A phenylalanine on one of the target's helices offers its ring to an approaching binder, with isoleucine and leucine beside it and charged residues farther out. The target is a HEAT repeat domain-containing protein from Pseudomonadota, or possibly one domain of it.

Target sequence: MTGQGTRPEDVLPDDQDFTTIQGVRVRKGTIFAALKNIELLQSGDPELRAAALKTLRDLAPALVVLDLHRHFQCRDPEVEQLIADAAEKLEG

The starting binder was a helical minibinder of 86 residues: SNAGAPWTERSALLFLWGPADPETPDEEIARLLYRFFSPEVLEQLLRVLERILRRVERRGSPRARRLARDIRRFIRIIRRVLREMN

Modelled complex:
């Protein structure tokens, strides 16, 4: 059921921390968690970088369904590849 | 990539939902916006959010009032970031 005639306040659940978009569960804070992990990846610390990549791999499907990759200015080739891989699988 | 794709009202609301977490301070949101978005992208987002706000403010329901409050907070943050980018 698409949001035909849907009011702005009805787009997101008011009483839940998650919603499902295109079969992918997304949570409040997903976008900014991803941005924070991109910062960690860029910090140069190998342990922080490995943890950030693991987290970003897990978040990538959510970032695709939220369209974040379409508005992103600063890019990292590894992050772009993670997002591209997730988009291909979801659109497949 | 599709960098610079226009914000829709839906994508703006989905993006707004990210900072709705009360644990995320305004300064952290501002820092991430400054780091990862261009002024052009933020200006377009601001215009979309202002359009939504004008409609939502006319509604009296508790859900509409809560959304309006969240939109006003985000608009204030975006405006601060845009001032810093100039």
């Amino acid at each position: 059921m698409t949001g035909q005639g849907t009011r702005p306040e009805d787009v997101l659940p008011d009483d839940q921390d998650f919603t499902t978009i295109q079969g992918v569960r997304v949570r409040k804070g997903t976008i900014f968690a991803a941005l924070k992990n991109i910062e960690l990846l860029q910090s140069g610390d190998p342990e922080l970088r490995a943890a950030a990549l693991k987290t970003l791999r897990d978040l990538a499907p959510a970032l695709v369904v939220l369209d974040l990759h379409r508005h992103f200015q600063c890019r990292d080739p590894e992050v772009e590849q993670l997002i591209a891989d997730a988009a291909e699988k979801l659109e497949g | 990539s599709n960098a610079g794709a226009p914000w829709t009202e839906r994508s703006a609301l989905l993006f707004l939902w990210g900072p709705a977490d009360p644990e995320t301070p305004d300064e952290e949101i501002a820092r991430l916006l400054y780091r990862f978005f261009s002024p052009e992208v933020l200006e377009q987002l601001l215009r979309v959010l202002e359009r939504i706000l004008r409609r939502v403010e006319r509604r009296g329901s508790p859900r509409a009032r809560r959304l309006a409050r969240d939109i006003r907070r985000f608009i204030r943050i975006i405006r601060r970031v845009l001032r810093e980018m100039n």

All structures and binding outcomes described here were computed, not measured. That phenylalanine is target F32. Replacements always refer to the binder, and each trial was made on, and compared with, the best design so far.

Carrying F15Y and A64M, the binder was predicted to bind like the starting design. Tyrosine kept the phenylalanine's contacts with target I31 and L68 but lost F32, while methionine, like alanine, only grazed target E9. Neither larger side chain found a new partner, and neither was kept.

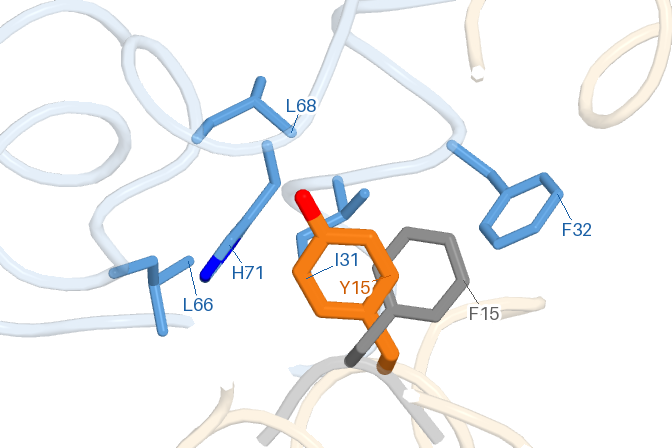
F15Y near target I31, F32 and L68, with the old side chain in gray, the new one in orange and target residues in blue. Throughout, dashed lines are the polar contacts of just the one model drawn; some don't hold up in repeat predictions, and the text doesn't count them.

The variant with E28W and R59Y showed a loss in predicted affinity and was dropped. Binder E28 had formed a salt bridge with target K36, and binder R59 another with target E9. The aromatic rings lay against those same residues but could not pair with their charges, a likely cost on one side or both.

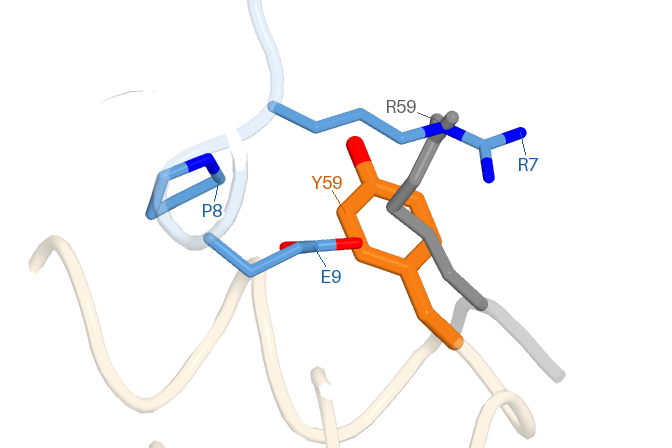
R59Y beside target R7, P8 and E9.

According to the model, S11T with P19F increased binding, and both were carried forward. Proline had touched only target F32, whereas phenylalanine spread across I31, F32 and L35, and threonine met target D67. The backbone of binder G18 also gained hydrogen bonds to target G29, T30 and I31. Fuller cover of the hydrophobic patch and a better-seated backbone could both have helped.

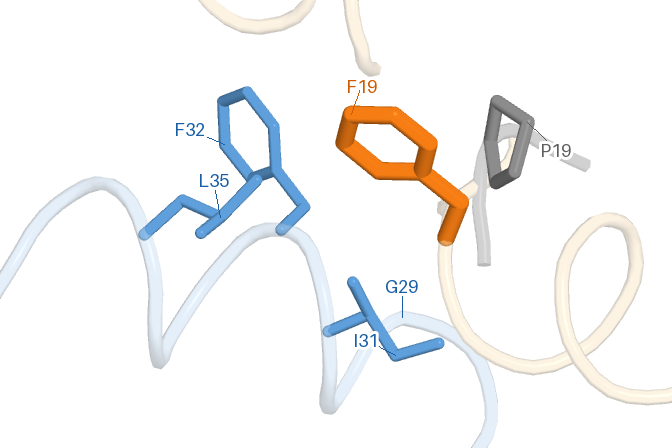
P19F among target G29, I31, F32 and L35.

With P6A and R55Y, the binder was expected to bind about as well as before. Position 6 stayed at the fringe of target H71. Tyrosine settled against target P8, which arginine had only brushed, but the extra contact brought no net benefit and the pair was left behind.

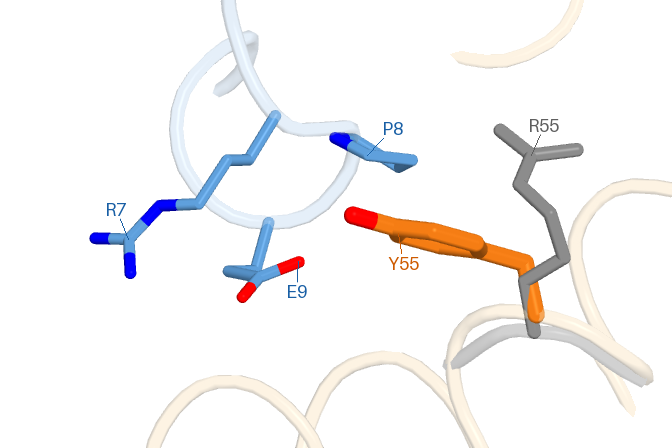
R55Y near target R7, P8 and E9.

The next variant, P22V with L32H, lost predicted affinity and was discarded. Position 22 had no lasting target contact either way. Histidine gained a hydrogen bond to target E39 but lost leucine's contact with K36, and binder E28 lost its salt bridge to that lysine. A polar ring may be a poor substitute for leucine against target F32 and L35.

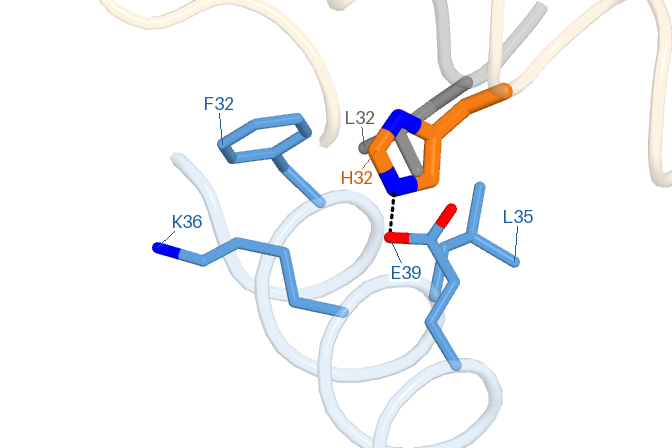
L32H facing target F32, L35, K36 and E39.

In the model, F19D, R55L and R59K together decreased binding, so none was kept. Lysine preserved the salt bridge to target E9, though near the positive R7, and leucine made no stable contact. Aspartate retained target F32 but gave up I31 and L35. A negative charge at this hydrophobic patch is a plausible, though untested, cause.

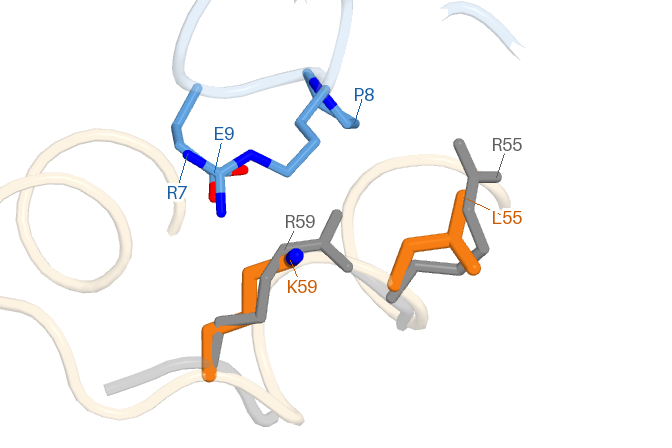
R59K and R55L near target R7, P8 and E9.

Carrying G18A and I29L, the binder was predicted to bind better and became the best design so far. Alanine kept glycine's backbone hydrogen bonds, added one to target F32 and rested against I31. Leucine reached target F32, with which isoleucine had lost touch. Both small changes seemed to tighten the fit around the same patch.

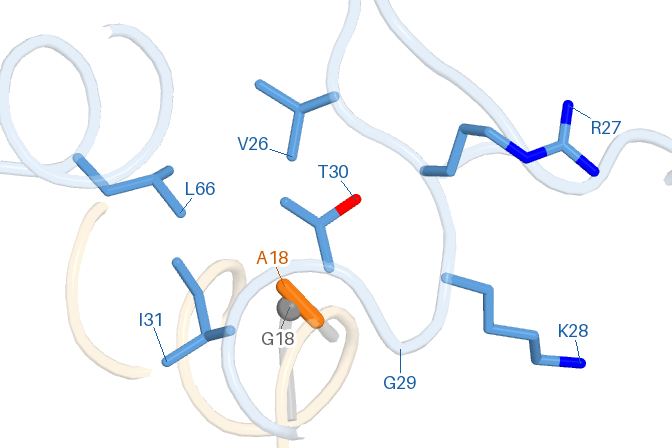
G18A beside target V26 through I31 and L66.

The V41T and A64S variant showed essentially no change in computed affinity and was not adopted. Threonine, similar to valine in shape, still lay against target H71, and serine formed a hydrogen bond to target E9. Such bonds often gain little where water could supply them equally well.

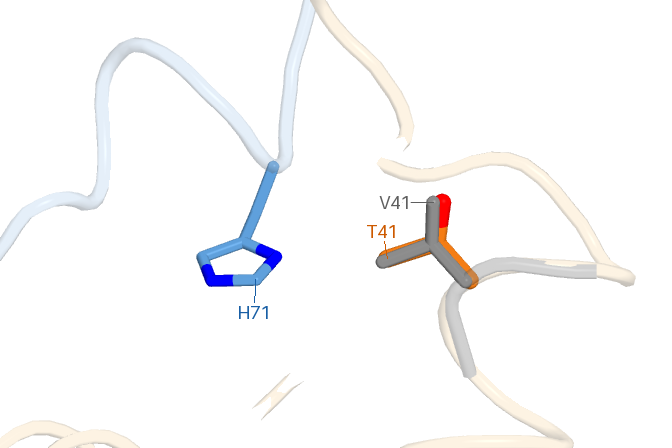
V41T beside target H71.

The model indicated that F36Y with L67F left binding about the same, and neither was retained. Tyrosine stayed on target L35, I38 and E39, trading contact with F72 and C74 for hydrogen bonds to E39, Q42 and Q73. Phenylalanine at 67 covered target P8 and E9, just as leucine had.

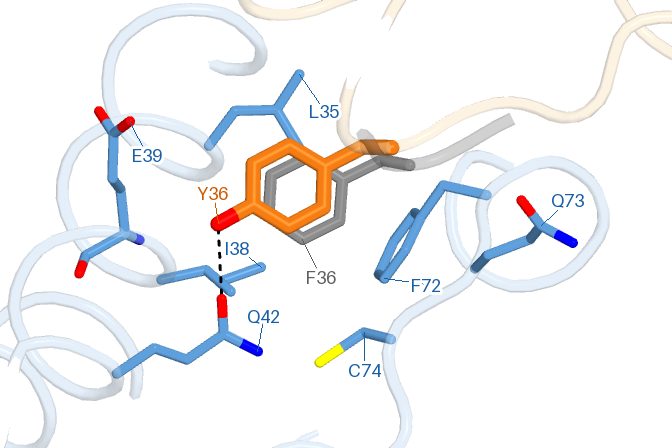
F36Y among target L35, I38, E39, Q42 and F72 through C74.

With L29V and F36L, the binder was expected to bind worse, and both were dropped. Valine fell short of target F32. Leucine at 36 held target L35 and I38 and gained a backbone bond to Q73, but lost E39, F72 and C74. Either loss of packing could have mattered.

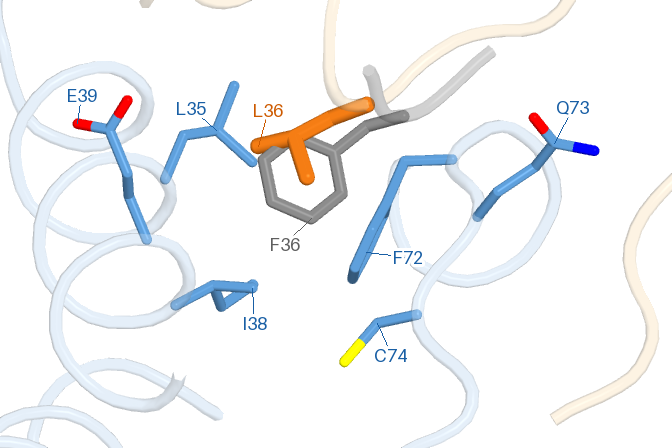
F36L near target L35, I38, E39 and F72 through C74.

The variant combining A18P and F37L lost predicted affinity and was set aside. Leucine kept phenylalanine's contacts with target H71 and F72. Proline, however, retained only the backbone bond to target G29, losing those to T30, I31 and F32. Its ring restricts the backbone and leaves no amide hydrogen, so it probably disturbed this close approach of the chains.

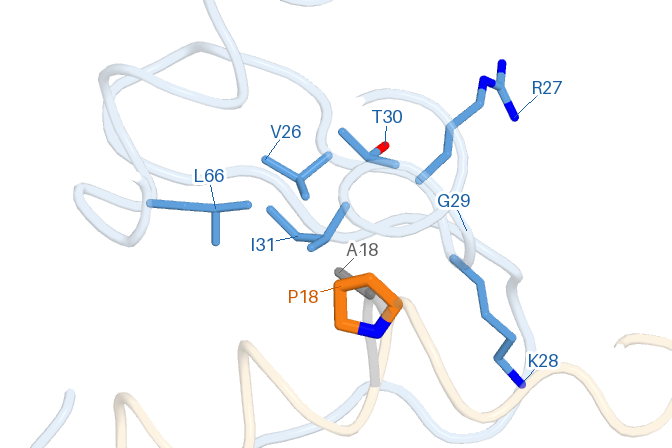
A18P beside target V26 through I31 and L66.

According to the model, F19K with L29M left binding largely unaffected, and neither went forward. Methionine took over leucine's contact with target F32. Lysine lost target I31 and L35 but lay along F32 and bonded to its backbone. Its long hydrocarbon stem may have stood in for part of the ring, so an aromatic residue was not indispensable here.

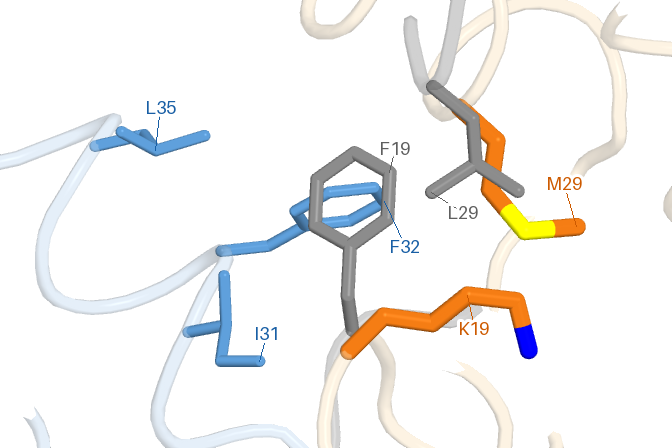
F19K and L29M near target I31, F32 and L35.

Carrying N2S and E28I, the binder was predicted to match the best design so far, which stayed in place. Serine lost a glancing contact with target R70. Isoleucine remained on target F32 without glutamate's salt bridge to K36. That bridge thus seemed dispensable, which hints that R59Y contributed to the loss seen earlier with E28W.

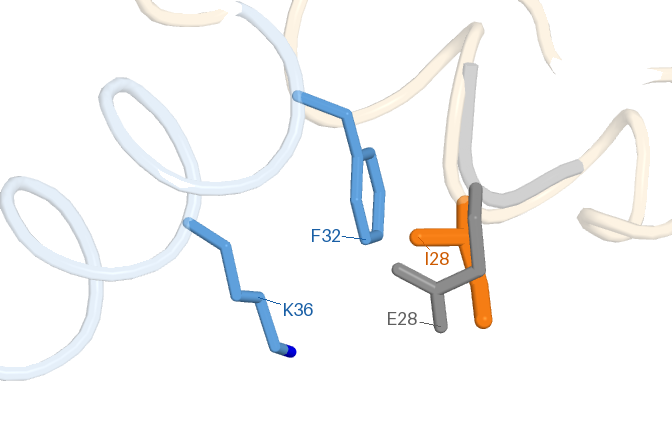
E28I beside target F32 and K36.

The variant with T11S, A20P and F36N gained predicted affinity, and all three were carried forward. The restored serine contacted target D67 and hydrogen-bonded to H71, where threonine had only skimmed L66. Position 20 gained a backbone bond to target G29, and binder F19 one to F32. Asparagine touched only target L35 and F72, much less than phenylalanine had. Better backbone pairing may have outweighed lost packing, but no replacement can be credited alone.

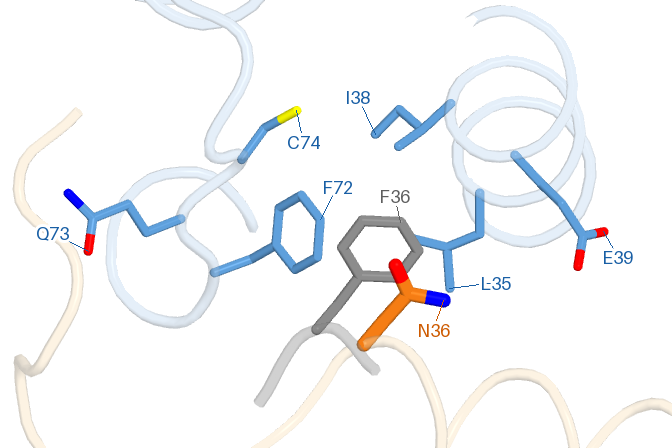
F36N near target L35, I38, E39 and F72 through C74.

In the model, N2E, A3E and R66E decreased binding, and they were discarded. Position 2 remained marginal, while glutamate at 3 lost alanine's fit against target F72 and Q73. The charge reversal at 66 exchanged a salt bridge with target D14 for likely repulsion from D15, an unfavorable trade beside an acidic loop.

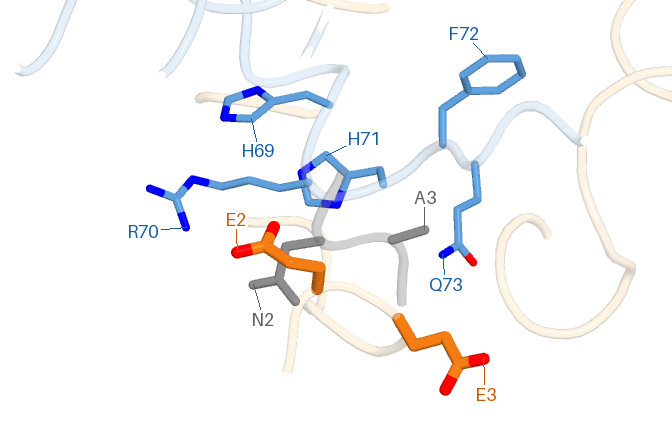
A3E and N2E near target H69 through Q73.

With E28I and N36G, the binder was expected to bind worse, and the pair was not kept. Isoleucine again gave up the bridge to target K36. Glycine lost target L35 and hardly reached F72, and backbone bonds from binder F19 and P20 disappeared. Since E28I had been tolerated in an earlier design, glycine, which also destabilizes helices, was the likelier cause.

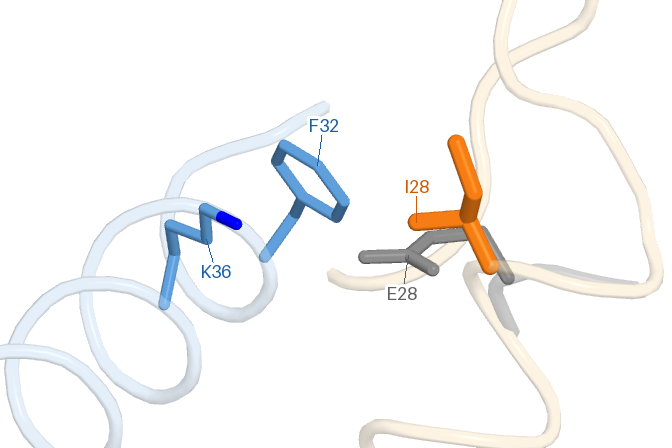
E28I next to target F32 and K36.

The A3N and F19R variant suffered a large loss in predicted affinity and was dropped. Asparagine lost the packing against target F72 and Q73. Arginine left target I31, F32 and L35 altogether, making only a backbone bond to G29, and binder S11 came away from target D67 and H71. Lysine had stayed on F32, so losing the patch may have mattered more than the charge itself.

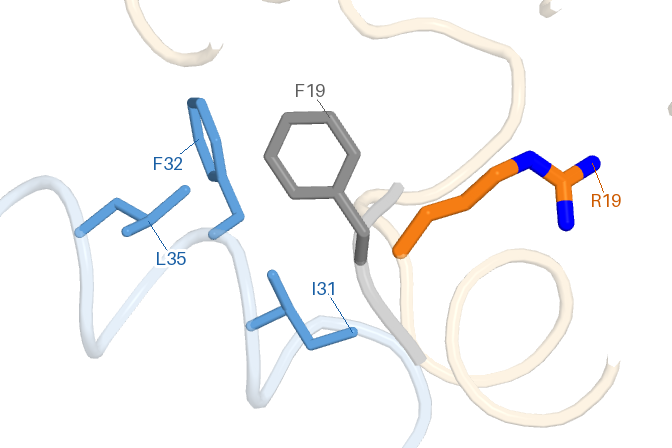
F19R near target I31, F32 and L35.

The model suggested that G4I with L67I left binding about the same, and neither was adopted. Position 4 exchanged a backbone bond to target R70 for packing on H71. Isoleucine at 67 kept target P8 and E9 and added L12, again suggesting latitude in hydrophobic shape there.

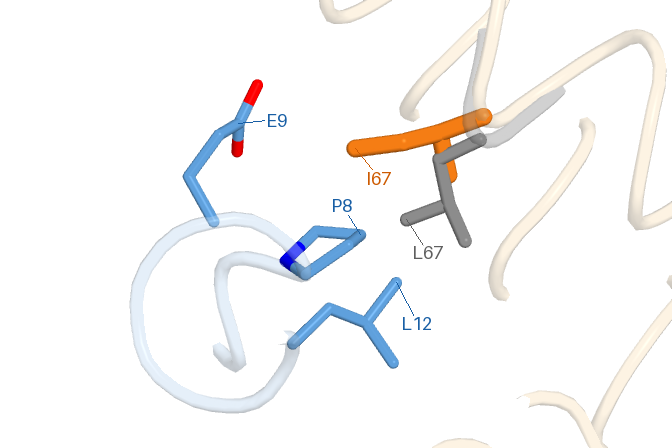
L67I beside target P8, E9 and L12.

Carrying L14W, W17R and F37V, the binder was predicted to bind far worse, and all were discarded. Tryptophan at 14 broadened leucine's contacts, while valine at 37 lost target L68. The original W17 had nestled among target L12, P13, D17, F18, T19 and V26 through K28, whereas arginine reached only V11 and L12. Vacating that pocket was probably costly, and the new tryptophan evidently could not rescue the combination.

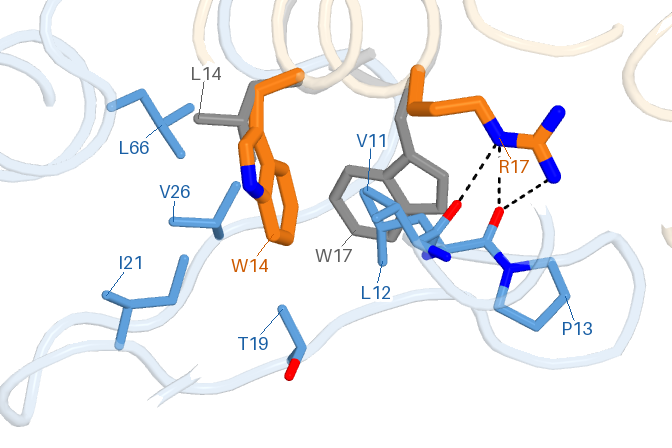
W17R and L14W among target V11, L12, P13, T19, I21, V26 and L66.

The best design overall was the one produced by T11S, A20P and F36N, with a confidently modelled interface and far better predicted binding than the start. Because position 11 had reverted, its net replacements were G18A, P19F, A20P, I29L and F36N.

Final sequence: SNAGAPWTERSALLFLWAFPDPETPDEELARLLYRNFSPEVLEQLLRVLERILRRVERRGSPRARRLARDIRRFIRIIRRVLREMN

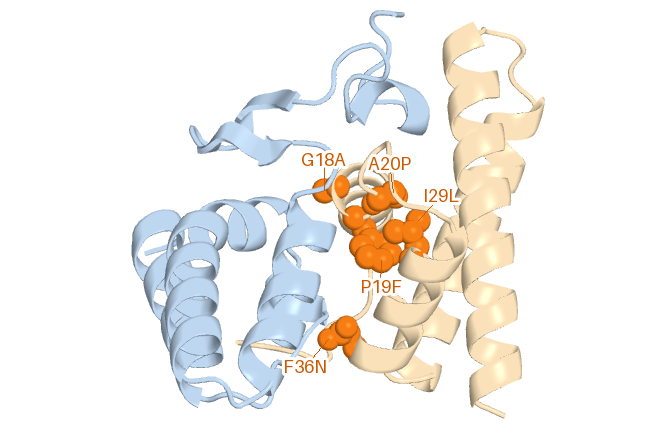
The final complex, with the target in pale blue, the binder in pale orange and side chains that differ from the start as orange spheres.

The predictions favored a binder anchored by positions 17 to 20, although every trial combined replacements and single-position preferences remain inferences. They favored tryptophan at 17 in the pocket between target L12 and K28, then alanine at 18 and proline at 20, with backbone hydrogen bonds to target G29 through F32. Phenylalanine at 19 and leucine at 32 suited the hydrophobic patch around target F32 and L35. Position 29 did well with leucine or methionine, and position 36 accepted asparagine or an aromatic ring.

At the edges, the predictions favored alanine at 3, serine at 11 near target H71, a hydrophobic residue at 67, and positive side chains at 59, 63 and 66 facing target E9, D10 and D14. The changes to avoid were those that accompanied predicted losses: arginine at 17, proline at 18, aspartate or arginine at 19, valine at 29, histidine at 32, leucine or glycine at 36, and removal of positive charge opposite the target's acidic stretch.